# A nanobody against an SCP domain protein from Haemonchus placei

A surface that mixes acidic, basic and nonpolar side chains poses an awkward chemical problem. Burying a charge costs water contacts that a partner must replace, while covering a nonpolar patch requires a side chain of matching shape. The site here, on an SCP domain-containing protein from Haemonchus placei, is such a surface, with glutamates on its helices and arginines among the hydrophobic residues of its strands. Every structure and outcome below is computed, with binding judged from modelled interfaces rather than measured.

The target sequence, possibly one domain of the full protein: MYTNDLVWSDEWAKKALDWAKSPEYSENVDPDLVVAGRRLIDNASDKPVWKKILDVLEDQFDEAEAELESLPPGTVYGCSGYMGTRNTKDDYVTAVCLYEKQ

The starting nanobody, 114 residues long: QVQLVESGGGLVQVGGSLRLSCVVSGSNFSKYEIGWYRQAPGKRREMVADIFPDGLTFYAGSVKGRFTISRDNAKKTSYLQMNNVKPEDTGVYYCRLVAGGKYWGQGTQVTVSS

Predicted complex (target, then binder):
């Protein structure tokens, strides 16, 4: 288990939201670690949006476990999710956490 | 260590086709998004296409309907099929993997001639 001395940052949460909304934004940000995923969702599901976002992140956290465990105490981070639609009724959820070592 | 190597660039006539490949090593490729970006001289690098592990794709408006991104997880390779190319498609094409960090290839030049 990695240490949990990570520090939430509203600034990095805003960057994570911008990243989640627009793949192009990722060129404007250089975090030390990105944990991100995107999934098609079933619009008939009544599962809350926050749970849909969490489901996406759980898979990506599993993949990034070693990197997360290596983050030094005091690393700042922010996470956000975004639920989008395509013009074809393809709904998707994006979840992004960004980490910046101090 | 993660490495990305693009290939398939070159000279192509307006209206022609070209297929780019990006081979990835050193990662669990199938779990991560991979995308194609391009940079024309004097312009910022822009997203062209992106593909996610579940097959969801995104395209820049300027290439939608003409370019197709795909992936072969067994070969750890992404492809960009460029059809009906235009002069504005000229540039250096990069693949990018988002796998904890942002990892880029060295780029492959595409030149569209009239």
């Amino acid at each position: 288990m990695y240490t949990n001395d990570l520090v939430w940052s509203d600034e990095w949460a805003k960057k994570a939201l911008d990243w989640a909304k627009s793949p192009e934004y990722s060129e404007n940000v250089d975090p030390d670690l990105v944990v991100a995923g995107r999934r098609l969702i079933d619009n008939a599901s009544d599962k809350p949006v926050w749970k849909k976002i969490l489901d996406v992140l759980e898979d990506q956290f599993d993949e990034a476990e070693a990197e997360l465990e290596s983050l030094p105490p005091g690393t700042v981070y922010g996470c956000s999710g975004y639920m989008g639609t395509r013009n074809t009724k393809d709904d998707y959820v994006t979840a992004v956490c960004l980490y910046e070592k101090q | 260590q993660v490495q990305l190597v693009e290939s398939g660039g070159g000279l192509v006539q307006v209206g022609g086709s070209l297929r780019l490949s990006c081979v990835v090593s050193g990662s669990n490729f199938s779990k991560y998004e991979i995308g194609w970006y391009r940079q024309a001289p004097g312009k910022r690098r822009e997203m062209v296409a992106d593909i996610f592990p579940d097959g969801l794709t995104f395209y820049a408006g300027s290439v939608k309907g003409r370019f197709t991104i795909s992936r072969d997880n067994a070969k750890k390779t992404s492809y960009l099929q460029m059809n009906n190319v235009k002069p504005e498609d000229t540039g250096v094409y990069y693949c990018r993997l988002v796998a904890g960090g942002k990892y880029w290839g060295q780029g492959t030049q595409v030149t569209v001639s009239s």

Residues are numbered sequentially along each chain, not by an antibody scheme. In the starting model, the nanobody's CDR1 loop meets the target's E63, CDR2 lies over the target's R38, L40, R86 and Y92, and CDR3 reaches the target's W19, S26, V29 and V34. Framework residues touch the target's E24 and E27. All substitutions are in the nanobody, and each mutant is compared with the working design, the best one up to that point.

## CDR3 and CDR2 at the starting interface

R96D, in CDR3, lowers predicted affinity. The original arginine hydrogen-bonds to the target's S26, whereas the mutant has no reliable binding geometry. Aspartate is shorter and brings negative charge near the target's E27, so lost reach and repulsion are both plausible causes.

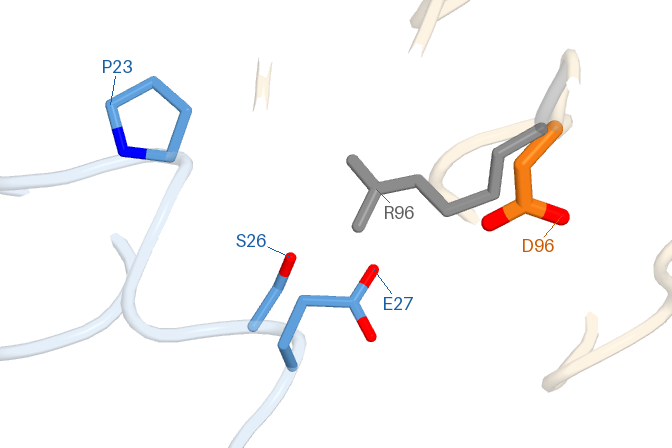
R96D laid onto the earlier design's pose near the target's P23, S26 and E27, with the old side chain gray, the new one orange and target residues blue. Each close-up shows one of several predicted models, with close polar atoms joined by dashes; the discussion ignores those that don't recur across predictions.

The CDR2 pair F52Y/D54S scores below the working design. F52 rests against the target's R38, and D54 hydrogen-bonds to the backbone of the target's L40. The mutant cannot be placed with confidence, and either the added ring hydroxyl or the shorter, uncharged serine could be responsible.

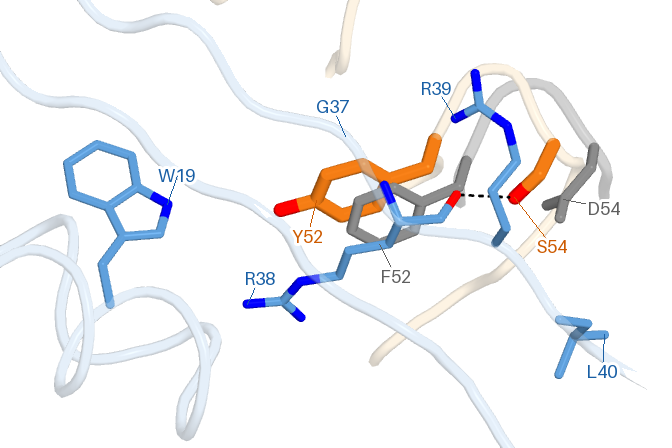
F52Y/D54S near the target's R38, R39 and L40.

F52W/K102R is disfavored by the calculation. It enlarges both the ring beside the target's R38 and a CDR3 lysine that lies against the target's W19 while hydrogen-bonding to the backbone of the target's S26 and V29. No dependable complex emerges. Arginine preserves the positive charge but changes its shape, though its effect cannot be separated from the tryptophan's.

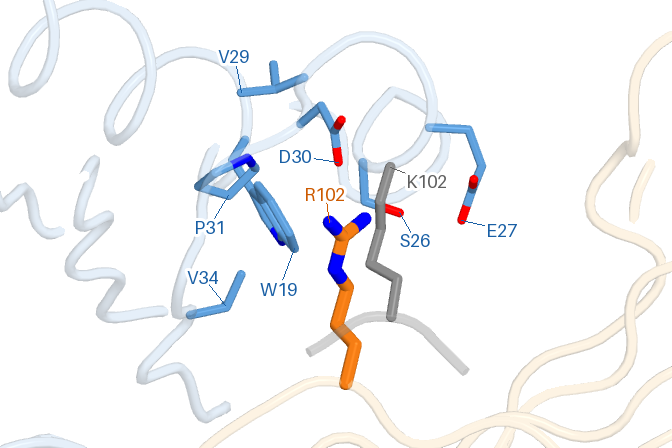
K102R beside the target's W19, S26 and V29.

K102T, on its own, is predicted to be harmful, and the binding mode becomes uncertain. Lysine offers a flexible hydrocarbon stem to the target's W19 and a charged tip to backbone carbonyls. Threonine is probably too short to do both jobs.

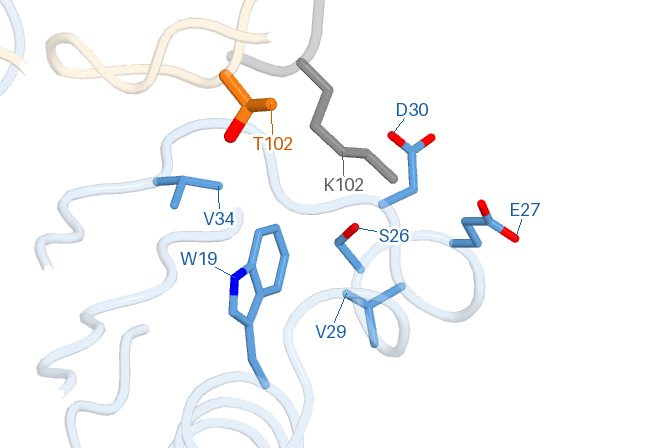
K102T with the target's W19, S26 and V29.

With R96Q, predicted affinity is lower. Glutamine could in principle replace the hydrogen bond to the target's S26, yet the model finds no convincing arrangement. Since a neutral residue fares poorly as well as an acidic one, arginine's length or positive charge seems to matter, beyond simply avoiding repulsion.

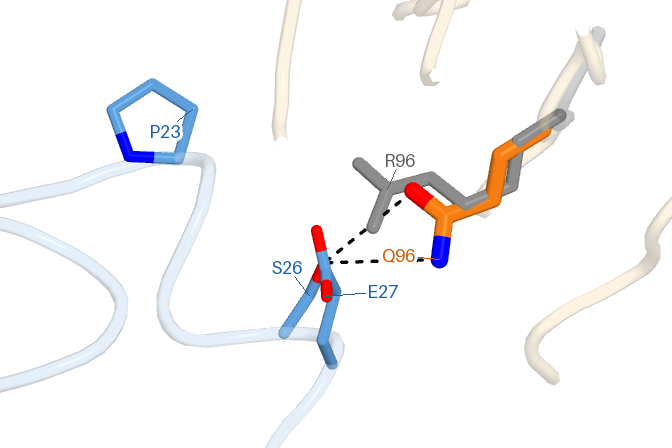
R96Q near the target's P23, S26 and E27.

K102Y also scores below the working design, with no trustworthy placement. An aromatic ring might suit the target's W19, but tyrosine is rigid and uncharged, and it probably cannot reproduce lysine's hydrogen bonds to the target backbone. The starting nanobody remains the working design.

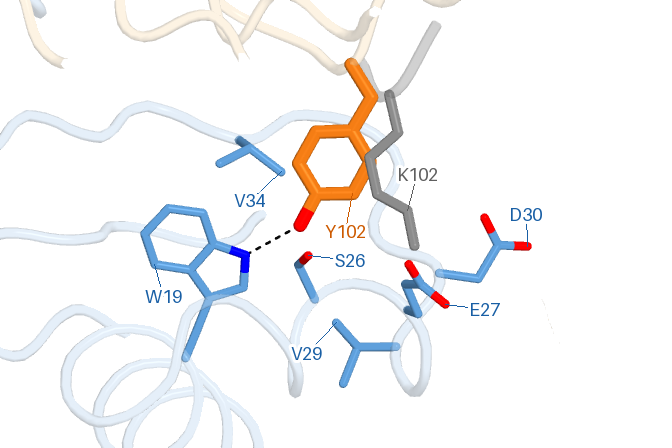
K102Y among the target's W19, S26 and V29.

## Around the target's P23, R38 and V34

D50I, in CDR2, is predicted to be helpful and becomes the working design. The aspartate only grazes the target's P23, while isoleucine settles against it. Proline's ring is nonpolar, so a hydrocarbon neighbor likely suits it better than a carboxylate that needs water. Farther away, the nanobody's R96 gains a salt bridge to the target's D30, and K102 gains packing and a backbone hydrogen bond there. V98 loses touch with the target's V34.

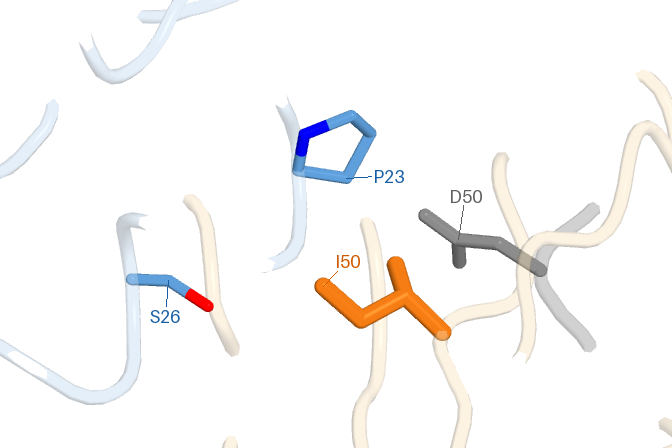
D50I next to the target's P23 and S26.

Predicted affinity is much higher with F52E/V98M, and both substitutions are carried forward. F52 had contacted the target's P23 and R38. Glutamate gives up the proline but stays against R38 and adds a salt bridge to it. In CDR3, valine had reached only the target's W19, whereas the longer methionine spans W19 and V34.

The whole nanobody shifts as well. Its K31 gains a backbone hydrogen bond to the target's Q60, its M47 meets the target's P23, and its P53 meets the target's R39. Meanwhile, framework residues Y37 and M47 lose bonds to the target's S26 and E27, respectively. Charge pairing and better nonpolar filling are both reasonable explanations, but neither substitution can take sole credit.

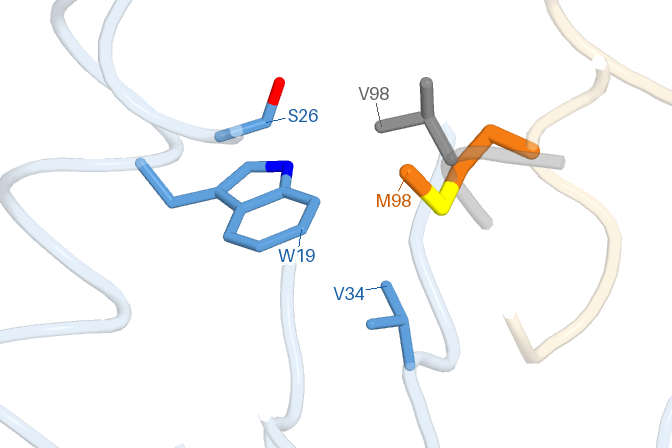
V98M with the target's W19, S26 and V34.

## CDR2 on the target's strands, and neighboring CDR1

E52F/T57A is strongly disfavored by the calculation. Restoring phenylalanine removes the carboxylate that pairs with the target's R38. Alanine removes the hydroxyl of T57, a residue that bonds to the target's R86 through both side chain and backbone. The complex is no longer well defined, and either loss could contribute.

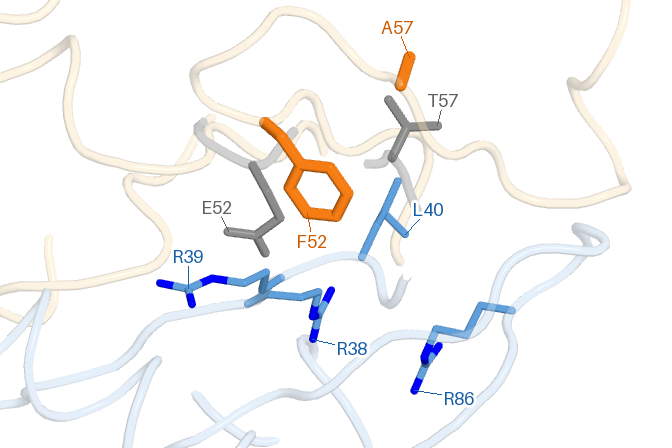
E52F/T57A near the target's R38 and R86.

L56V scores far below the working design. Leucine nestles among the target's R38, L40, R86 and Y92, where the arginine stems can act as nonpolar surface. Valine is also hydrophobic, but it is shorter and branches closer to the backbone. The mutant has no reliable fit, suggesting that this spot demands shape as well as hydrophobicity.

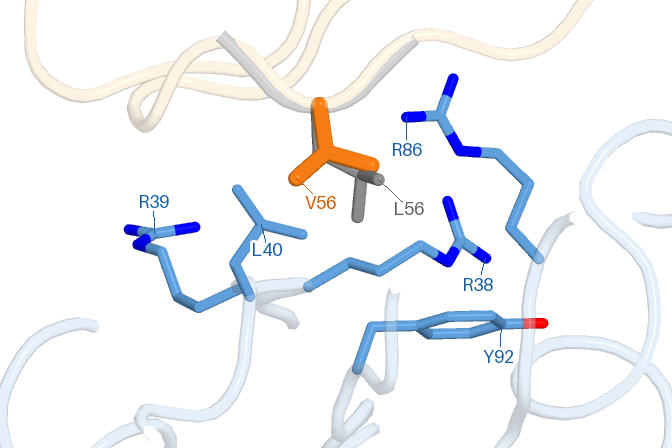
L56V laid onto the earlier design's pose among the target's R38, L40, R86 and Y92.

For E52D/D54Y, predicted affinity is much lower. Aspartate keeps the charge at 52 but shortens the reach toward the target's R38. Tyrosine replaces a small residue that now lies against the target's R39 and L40 and still bonds to the L40 backbone. With the docking uncertain, a stretched salt bridge and crowding at 54 both remain possible.

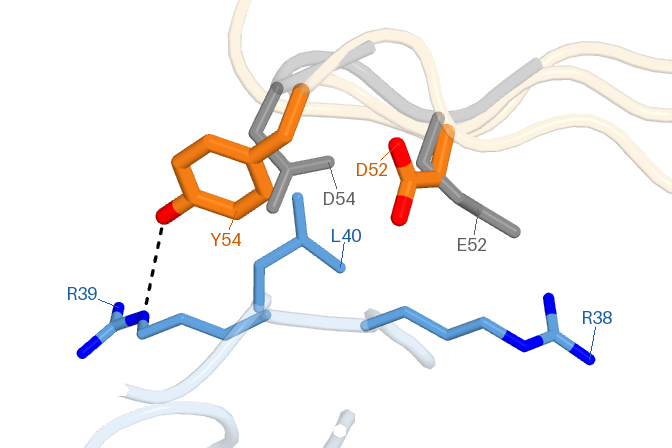
E52D/D54Y beside the target's R38, R39 and L40.

Y32F/D54L is predicted to be very harmful. In CDR1, the ring that leans on the target's E63 loses its hydroxyl, and at 54, leucine cannot make a side-chain hydrogen bond to the target's L40 backbone. The model again settles on no credible complex. Every mutant that replaces D54 scores lower, which hints that aspartate matters, although each carries a second substitution.

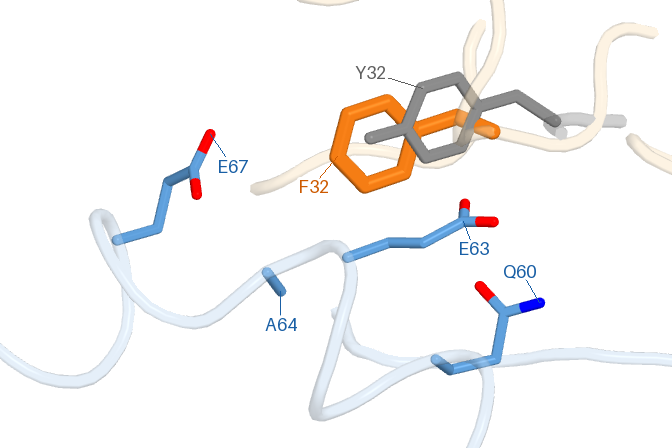
Y32F near the target's Q60, E63, A64 and E67.

T57W scores above the working design and takes its place. The backbone hydrogen bond to the target's R86 survives, while threonine's side-chain bond is exchanged for tryptophan's packing against that arginine. A broad indole ring is a good chemical partner for arginine, which may explain the gain. The threonine hydroxyl is evidently dispensable when something suitable replaces it.

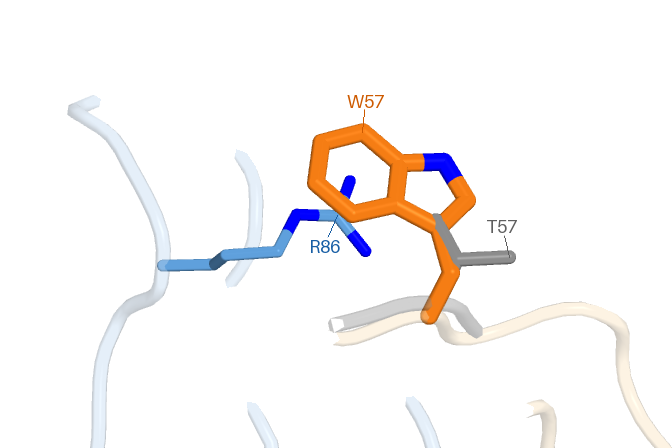
T57W against the target's R86.

P53E makes predicted affinity much lower. Proline sits against the target's R39, so a glutamate might seem a natural partner, but the mutant yields no dependable geometry. Proline also restricts the backbone, and removing it may loosen the loop that presents the nanobody's E52 and D54. Three consecutive acidic residues could also repel one another.

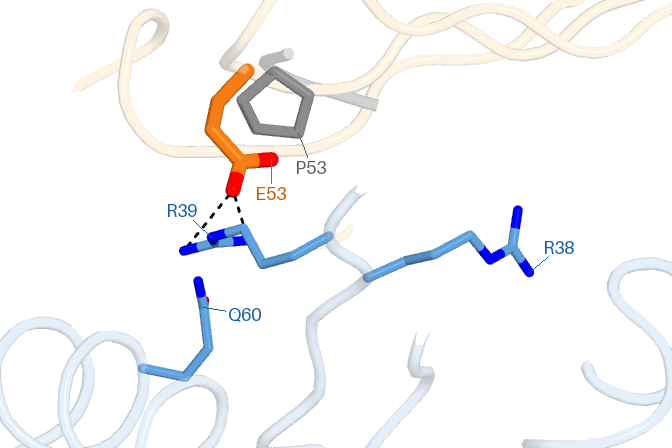
P53E near the target's R38, R39 and Q60.

W57Y is heavily disfavored by the calculation. Like tryptophan, tyrosine lies against the target's R86 and keeps the backbone hydrogen bond, so the local contacts do not explain the drop. Elsewhere, the nanobody's N28 loses its bond to the target's E63, and Y37 leaves the target's E27. K102 loses its bond to the target's S26 backbone while gaining a salt bridge to D30. Tryptophan stays in the working design.

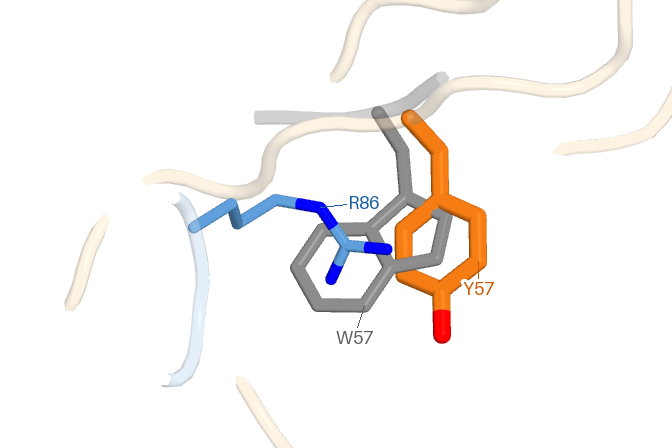
W57Y against the target's R86.

## CDR3 and the aromatic contacts of CDR2

G100Y/G101K, in CDR3, is favored by the calculation, and both substitutions are kept. Position 100 retains its backbone-to-backbone hydrogen bond with the target's V34, and the new ring adds contact with the target's L33 and E67, which glycine has no side chain to reach. Position 101 makes no persistent target contact before or after. Tyrosine is thus the more obvious explanation, but lysine could contribute through charge or loop shape.

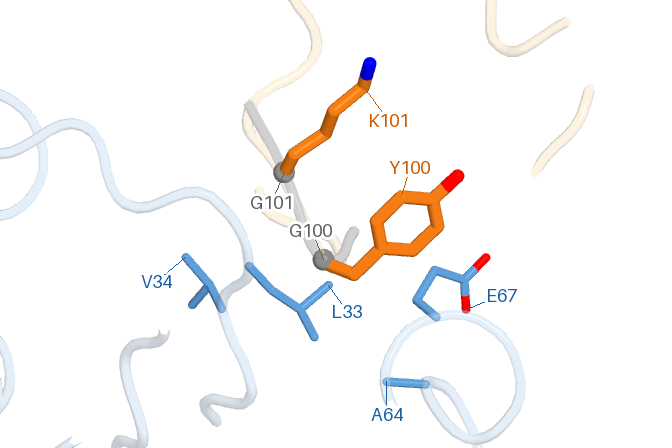
G100Y/G101K near the target's L33, V34 and E67.

F58Q/R96S scores far below the working design. In CDR2, F58 bridges the target's P23, R38, R86 and Y92, a broad contact that polar glutamine is unlikely to match. R96 now combines its hydrogen bond to the target's S26 with a salt bridge to E27, and serine lacks the length and charge for that role. The mutant has no clear binding mode. The result agrees with the earlier substitutions at 96 but leaves the cost of F58Q unknown.

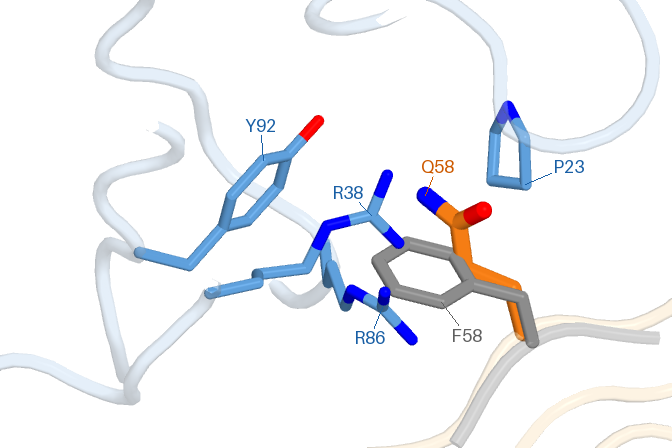
F58Q among the target's P23, R38, R86 and Y92.

## The assembled interface

The best design overall carries D50I/F52E/T57W/V98M/G100Y/G101K. Its predicted affinity is much higher than that of the starting nanobody, and its interface is modelled with confidence.

Its sequence: QVQLVESGGGLVQVGGSLRLSCVVSGSNFSKYEIGWYRQAPGKRREMVAIIEPDGLWFYAGSVKGRFTISRDNAKKTSYLQMNNVKPEDTGVYYCRLMAYKKYWGQGTQVTVSS

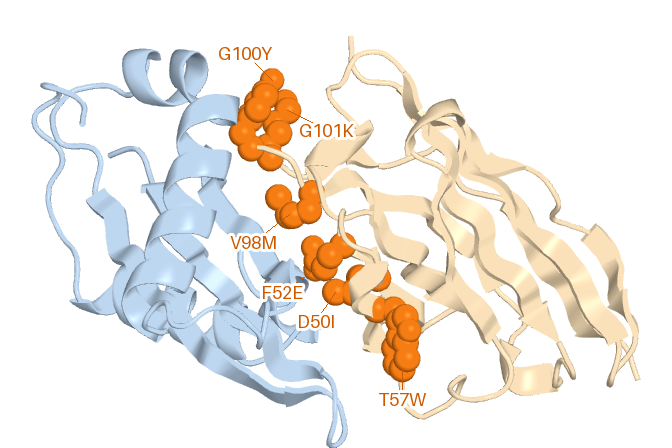
The final complex, with the target pale blue, the nanobody pale orange and the side chains that differ from the start as orange spheres.

The predictions favor a binder whose CDR2 fits closely over the target's strands. That means leucine at 56 among the target's R38, L40, R86 and Y92, tryptophan at 57 against R86, proline at 53 beside R39, and nonpolar isoleucine at 50 against P23. Glutamate at 52 pairs with the target's R38, D54 bonds to the L40 backbone, and F58 covers nearby surface, though the evidence for these comes only from paired substitutions.

In CDR3, the calculation favors long, positive side chains, arginine at 96 and lysine at 102, facing the target's S26, E27 and nearby backbone. The preferred designs also place methionine at 98 across the target's W19 and V34, and tyrosine at 100 against L33 and E67, again introduced in pairs.

The predictions argue against short or uncharged replacements at 96 and 102, and against glutamate at 53, even with a target arginine close by. They also warn against assuming that similar residues are interchangeable, since both valine at 56 and tyrosine at 57 bring large predicted losses.